User: A tryptophan sits in the helical part of this site on a universal stress protein from Bacillota. What makes a 66-residue minibinder suit this surface?

Target: MKKVLLPIDGTRRSLQTVDWLKDNYKPDEVEITMFMVTDSVGEMELKAKYTSAQEYMMSVMKHSSDDELVDLGYKVDYETAYGNPGEEIVKYAKKEKFDAIIMTKSTKDGWFSTIGSVTTYCVKYADTVVMIIPEKHS

Starting binder: SLFDKIKNVPVKEFEDAAALLRLLESDNPIIVQRKKVDDKTKAFVYVFYEDGTVSKYEIDSLDDLQ

Advisor: The structures and outcomes here are all computed, not measured. In the starting model, a binder strand pairs with target Val130 and Ile132, flanked by contacts from two binder helices and the tail.

User: Step one is Phe3Leu, in the binder's first helix, where the ring touches target Lys2, Tyr25, Ala100 and Met131. What happens?

Advisor: The substitution is predicted to be advantageous and is carried forward. Leucine keeps all those partners except Tyr25, which now hydrogen-bonds to binder Ser1. Binder Asp4 gains a salt bridge to target Lys2, though backbone bonds to target Lys105 disappear. A smaller hydrophobic side chain may let the helix settle better.

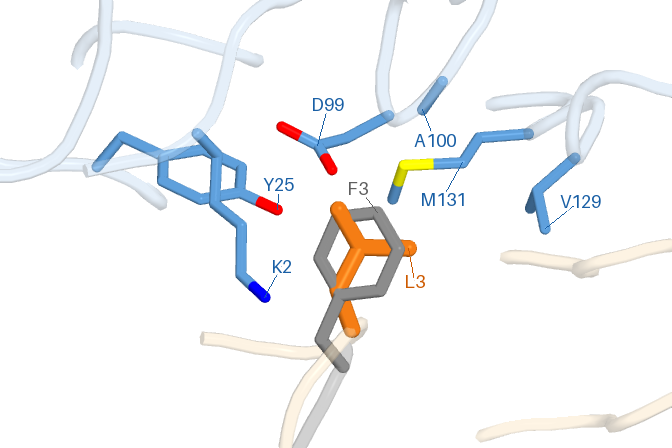
Phe3Leu near target Lys2, Tyr25, Ala100 and Met131, with the old side chain gray, the new one orange and target residues blue. Throughout, dashed lines are the polar contacts of just the one model drawn; the discussion ignores those that don't recur across predictions.

User: What about Leu24Glu? This second-helix leucine now rests against target Lys105 and Ile132.

Advisor: It is predicted to be damaging, so leucine stays. Glutamate makes a backbone hydrogen bond to Lys105 but loses the packing, probably because a carboxylate suits Ile132 poorly.

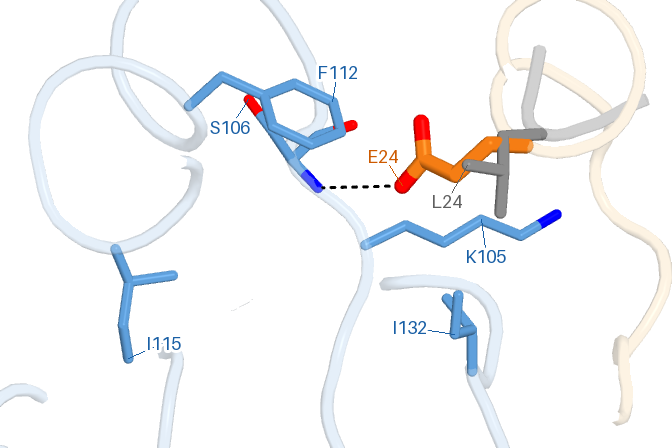
Leu24Glu beside target Lys105, Ile115 and Ile132.

User: And Arg34Lys? This strand arginine hydrogen-bonds to the backbone of target Lys124, Tyr125 and Ala126, and pairs with Asp127.

Advisor: Lysine is predicted to be tolerated, with no real gain, and is not adopted. It bonds to the backbone of target Val123, Lys124 and Ala126 without the salt bridge. Either cation seems able to serve these carbonyls.

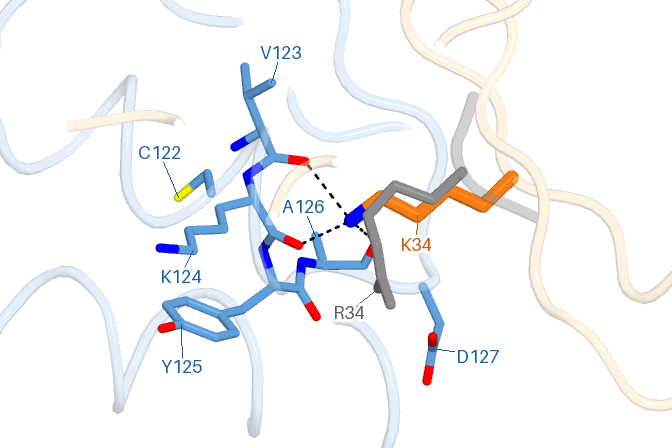
Arg34Lys with the target stretch from Cys122 to Asp127.

User: Binder Ile30 pairs backbone to backbone with target Ile132. How does Ile30Asn fare?

Advisor: The prediction is a damaging change, and it is dropped. The backbone bond survives, so that contact does not explain the result. Isoleucine's branched, nonpolar side chain may help hold the strand in shape.

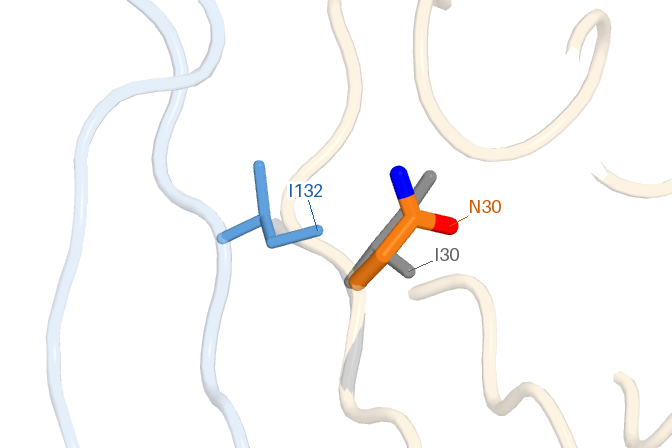
Ile30Asn next to target Ile132.

User: What does Val32Glu do? The valine touches target Val123 and shares a backbone hydrogen bond with Val130.

Advisor: It is predicted to be severely damaging, and valine remains. No reliable bound arrangement emerges. Plausibly, burying a charge against Val123 disrupts the strand pairing.

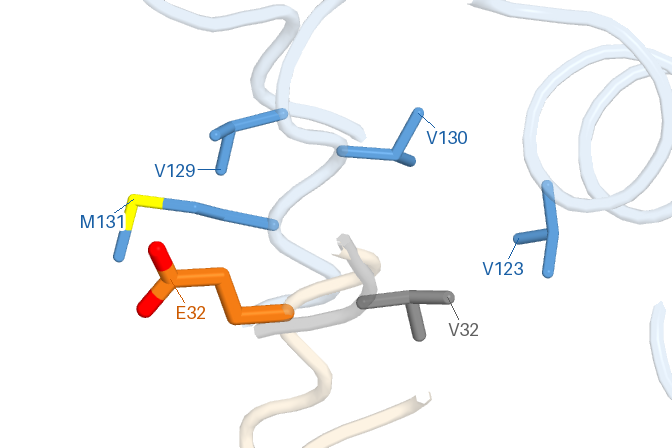
Val32Glu among target Val123, Val129, Val130 and Met131.

User: Binder Ser1 touches and hydrogen-bonds to target Tyr25. What follows from Ser1Tyr?

Advisor: A damaging effect is predicted, so serine is retained. Tyrosine lies against target Tyr25 and Glu29, but the hydrogen bond is gone. This chain end may favor something small and polar.

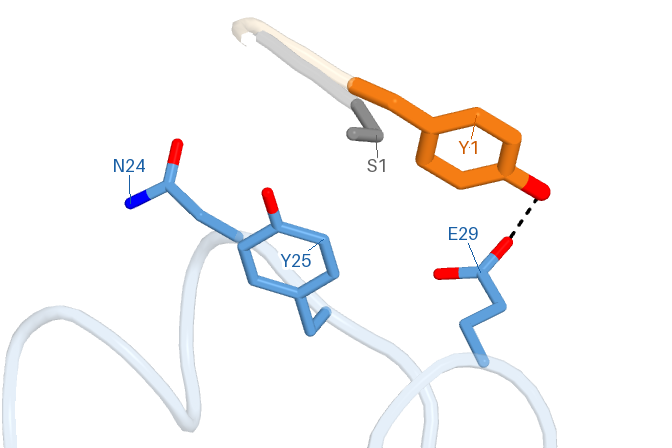
Ser1Tyr near target Asn24, Tyr25 and Glu29.

User: In the binder's tail, Leu62 leans on target Val123 and Lys124. What about Leu62Gly?

Advisor: This step is predicted to be highly damaging and is discarded. Glycine makes no lasting contact with the target, and several first-helix contacts vanish too. Lost hydrophobic cover and a floppier tail are likely causes.

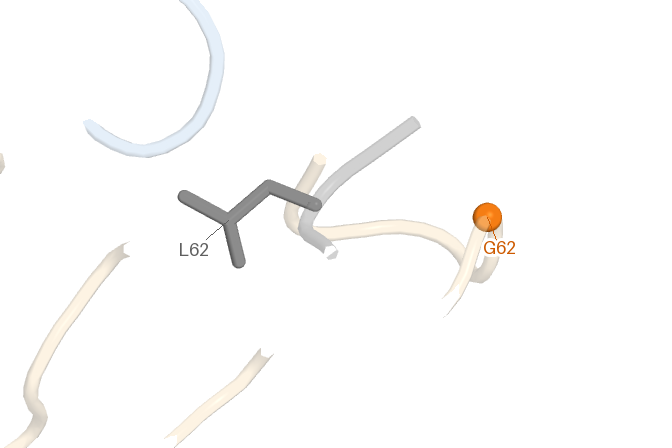
Leu62Gly, with the old binder laid onto the new pose.

User: How about Pro29Ala, where the binder's loop proline meets target Pro134?

Advisor: It is predicted to be tolerated, about level with the best design so far, which stays unchanged. Alanine also meets Pro134, suggesting that this contact does not need the ring.

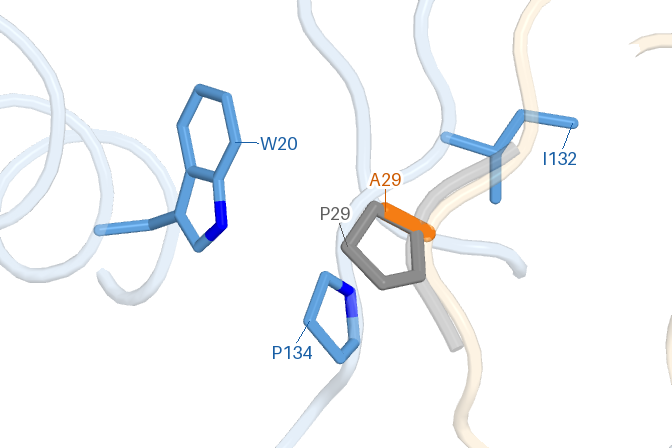
Pro29Ala with target Trp20, Ile132 and Pro134.

User: Binder Asp27 only grazes target Pro134. Does Asp27Glu matter?

Advisor: The swap is predicted to be neutral and is not kept. Glutamate brushes target Pro134 and Glu135, apparently too lightly for its extra length to count.

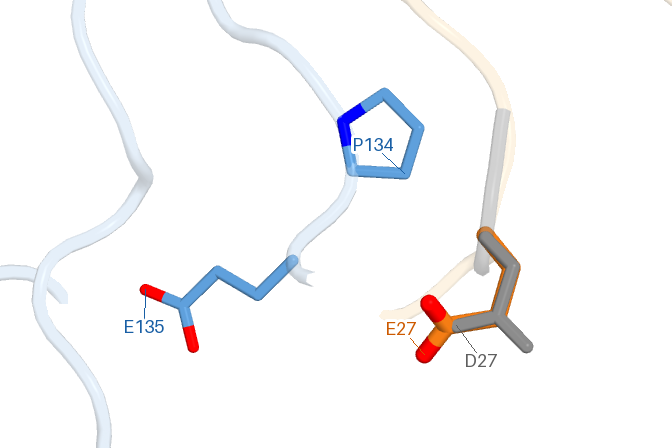
Asp27Glu near target Pro134 and Glu135.

User: What if Leu62Phe replaces the leucine lying against target Val123 and Lys124?

Advisor: Phenylalanine is predicted to be damaging, so leucine holds its place. The ring reaches the same partners, while binder Ser1 and Asp4 lose their polar links. The local contacts give no clear cause, though leucine's shape may fit better.

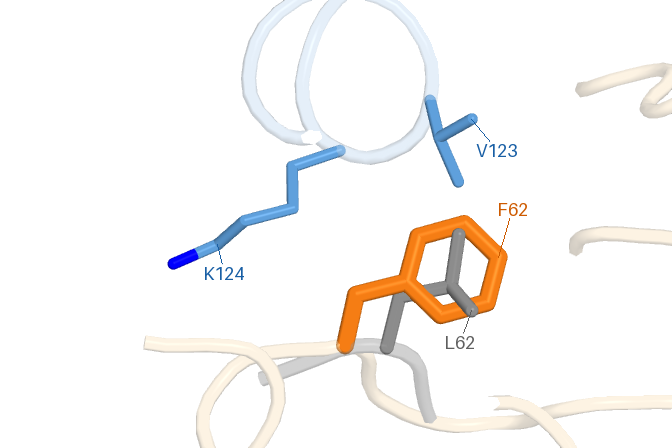
Leu62Phe against target Val123 and Lys124.

User: And Ile30Glu, at the strand residue whose backbone bonds to target Ile132?

Advisor: The predicted effect is severely damaging, and isoleucine stays. The model finds no convincing placement for the binder. Taken with asparagine, this suggests that the position needs a nonpolar strand former and copes especially badly with a negative charge.

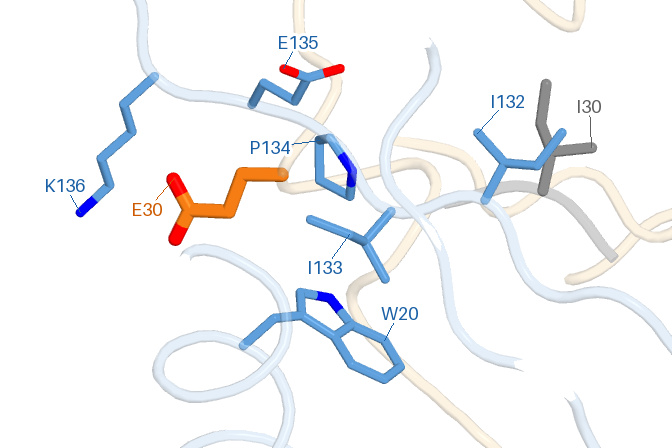
Ile30Glu laid onto the earlier design's pose, near target Trp20, Ile132, Pro134 and Glu135.

User: Binder Leu65 contacts target Thr120, Val123 and Lys124, with a backbone hydrogen bond to that lysine. How does Leu65Tyr do?

Advisor: It is predicted to be damaging and is set aside. Tyrosine keeps Thr120, Lys124 and the bond, but both it and binder Leu62 lose Val123. The larger ring may lift the tail off that patch.

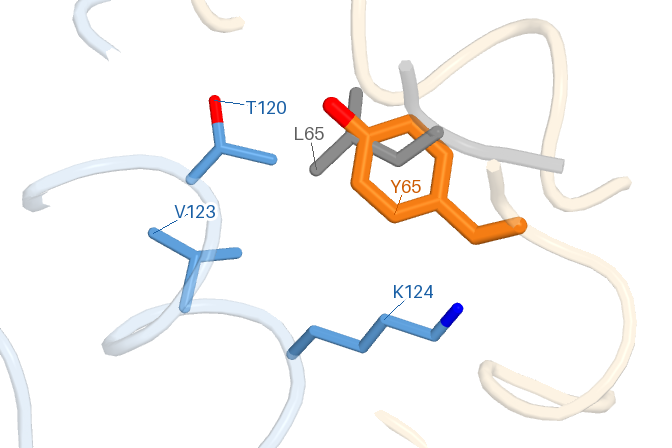
Leu65Tyr beside target Thr120, Val123 and Lys124.

User: Binder Ser26 sits in a loop with no persistent target partner. What comes of Ser26His?

Advisor: Histidine is predicted to be advantageous and joins the best design so far. It has no persistent partner either, although binder Leu24 gains contact with target Ile115. An indirect effect on the loop is possible, but the contacts leave the cause uncertain.

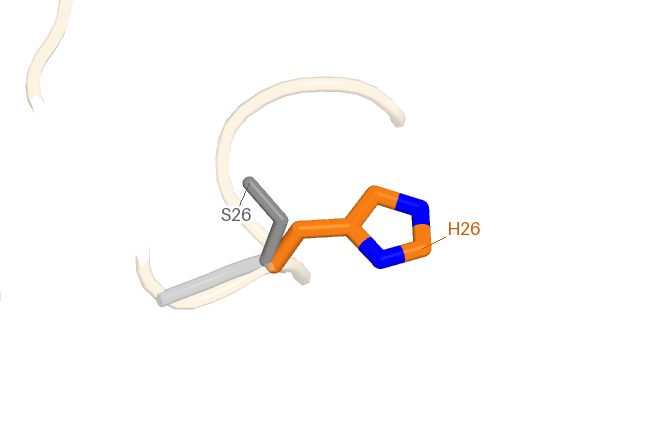
Ser26His in the binder, with no target residue close enough to be drawn.

User: What about Gln66Asn, where the binder's terminal glutamine skims target Thr120?

Advisor: It is predicted to be tolerated without benefit, so glutamine remains. Asparagine skims the same residue, and probably neither amide contributes much.

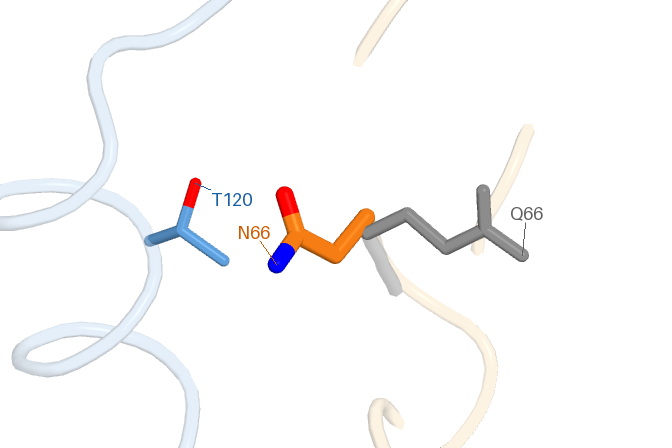
Gln66Asn near target Thr120.

User: Binder Ser1 still rests against target Tyr25. How does Ser1Val compare?

Advisor: Valine is predicted to be damaging and is not taken up. It makes only glancing contact with target Tyr25 and Glu29. As with tyrosine, a bulkier, less polar residue seems to sit less well here.

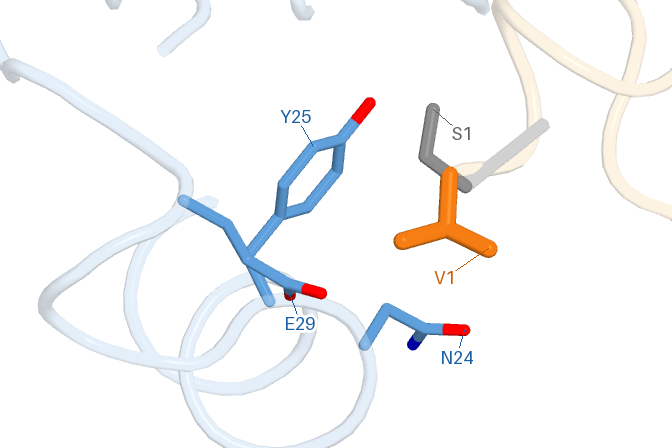
Ser1Val with target Asn24, Tyr25 and Glu29.

User: And Arg34Lys with binder His26 present? Arginine still bonds to the target backbone from Lys124 to Ala126 and pairs with Asp127.

Advisor: Again it is predicted to be tolerated, changing little, and arginine stays. Lysine bonds to the backbone of target Val123, Lys124 and Ala126, which suggests that the salt bridge is dispensable.

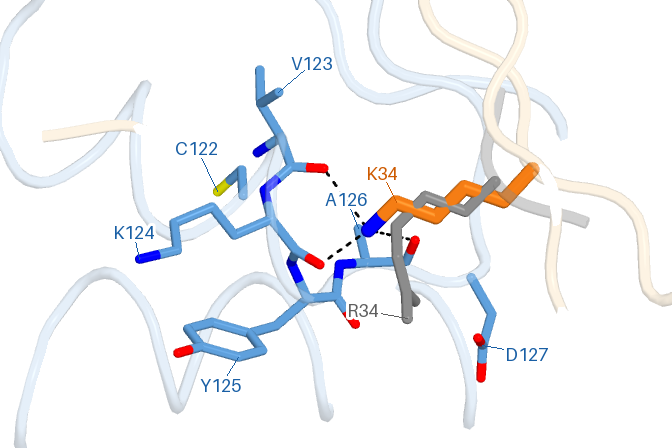
Arg34Lys alongside target Val123, Lys124, Ala126 and Asp127.

User: Which design comes out best overall?

Advisor: Phe3Leu+Ser26His, which is predicted to be far better than the start and has a confidently modelled interface.

Its sequence: SLLDKIKNVPVKEFEDAAALLRLLEHDNPIIVQRKKVDDKTKAFVYVFYEDGTVSKYEIDSLDDLQ

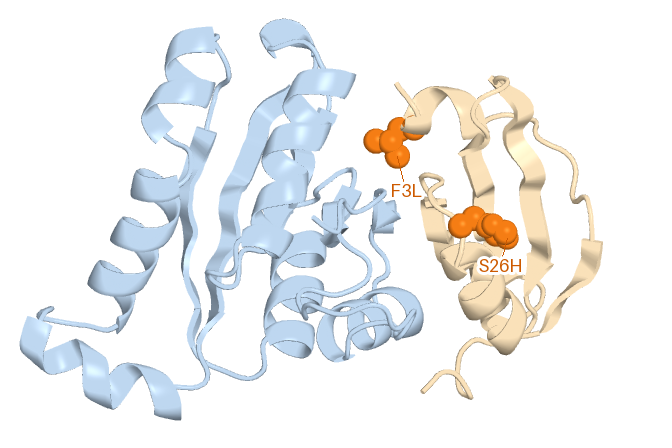
The final complex, with the target pale blue, the binder pale orange and the Phe3Leu+Ser26His side chains as orange spheres.

User: So what does this target want from a binder?

Advisor: The predictions favor a strand paired with target Val130 and Ile132, carrying branched, nonpolar side chains at binder positions 30 and 32, and arginine or lysine at 34 to meet the target backbone. Around it they favor leucines: at binder position 3 against target Met131, at 24 against Ile115 and Ile132, and at 62 and 65 along the target helix bearing Val123 and Lys124. Binder Leu2 covers target Trp20, though no step tests it.

Serine is preferred at binder position 1 and histidine at 26, while 27, 29 and 66 accept the modest changes tried. The predictions argue against aromatic rings at 3, 62 and 65, glutamate at 24 and asparagine at 30, and most strongly against glutamate at 30 or 32 and glycine at 62.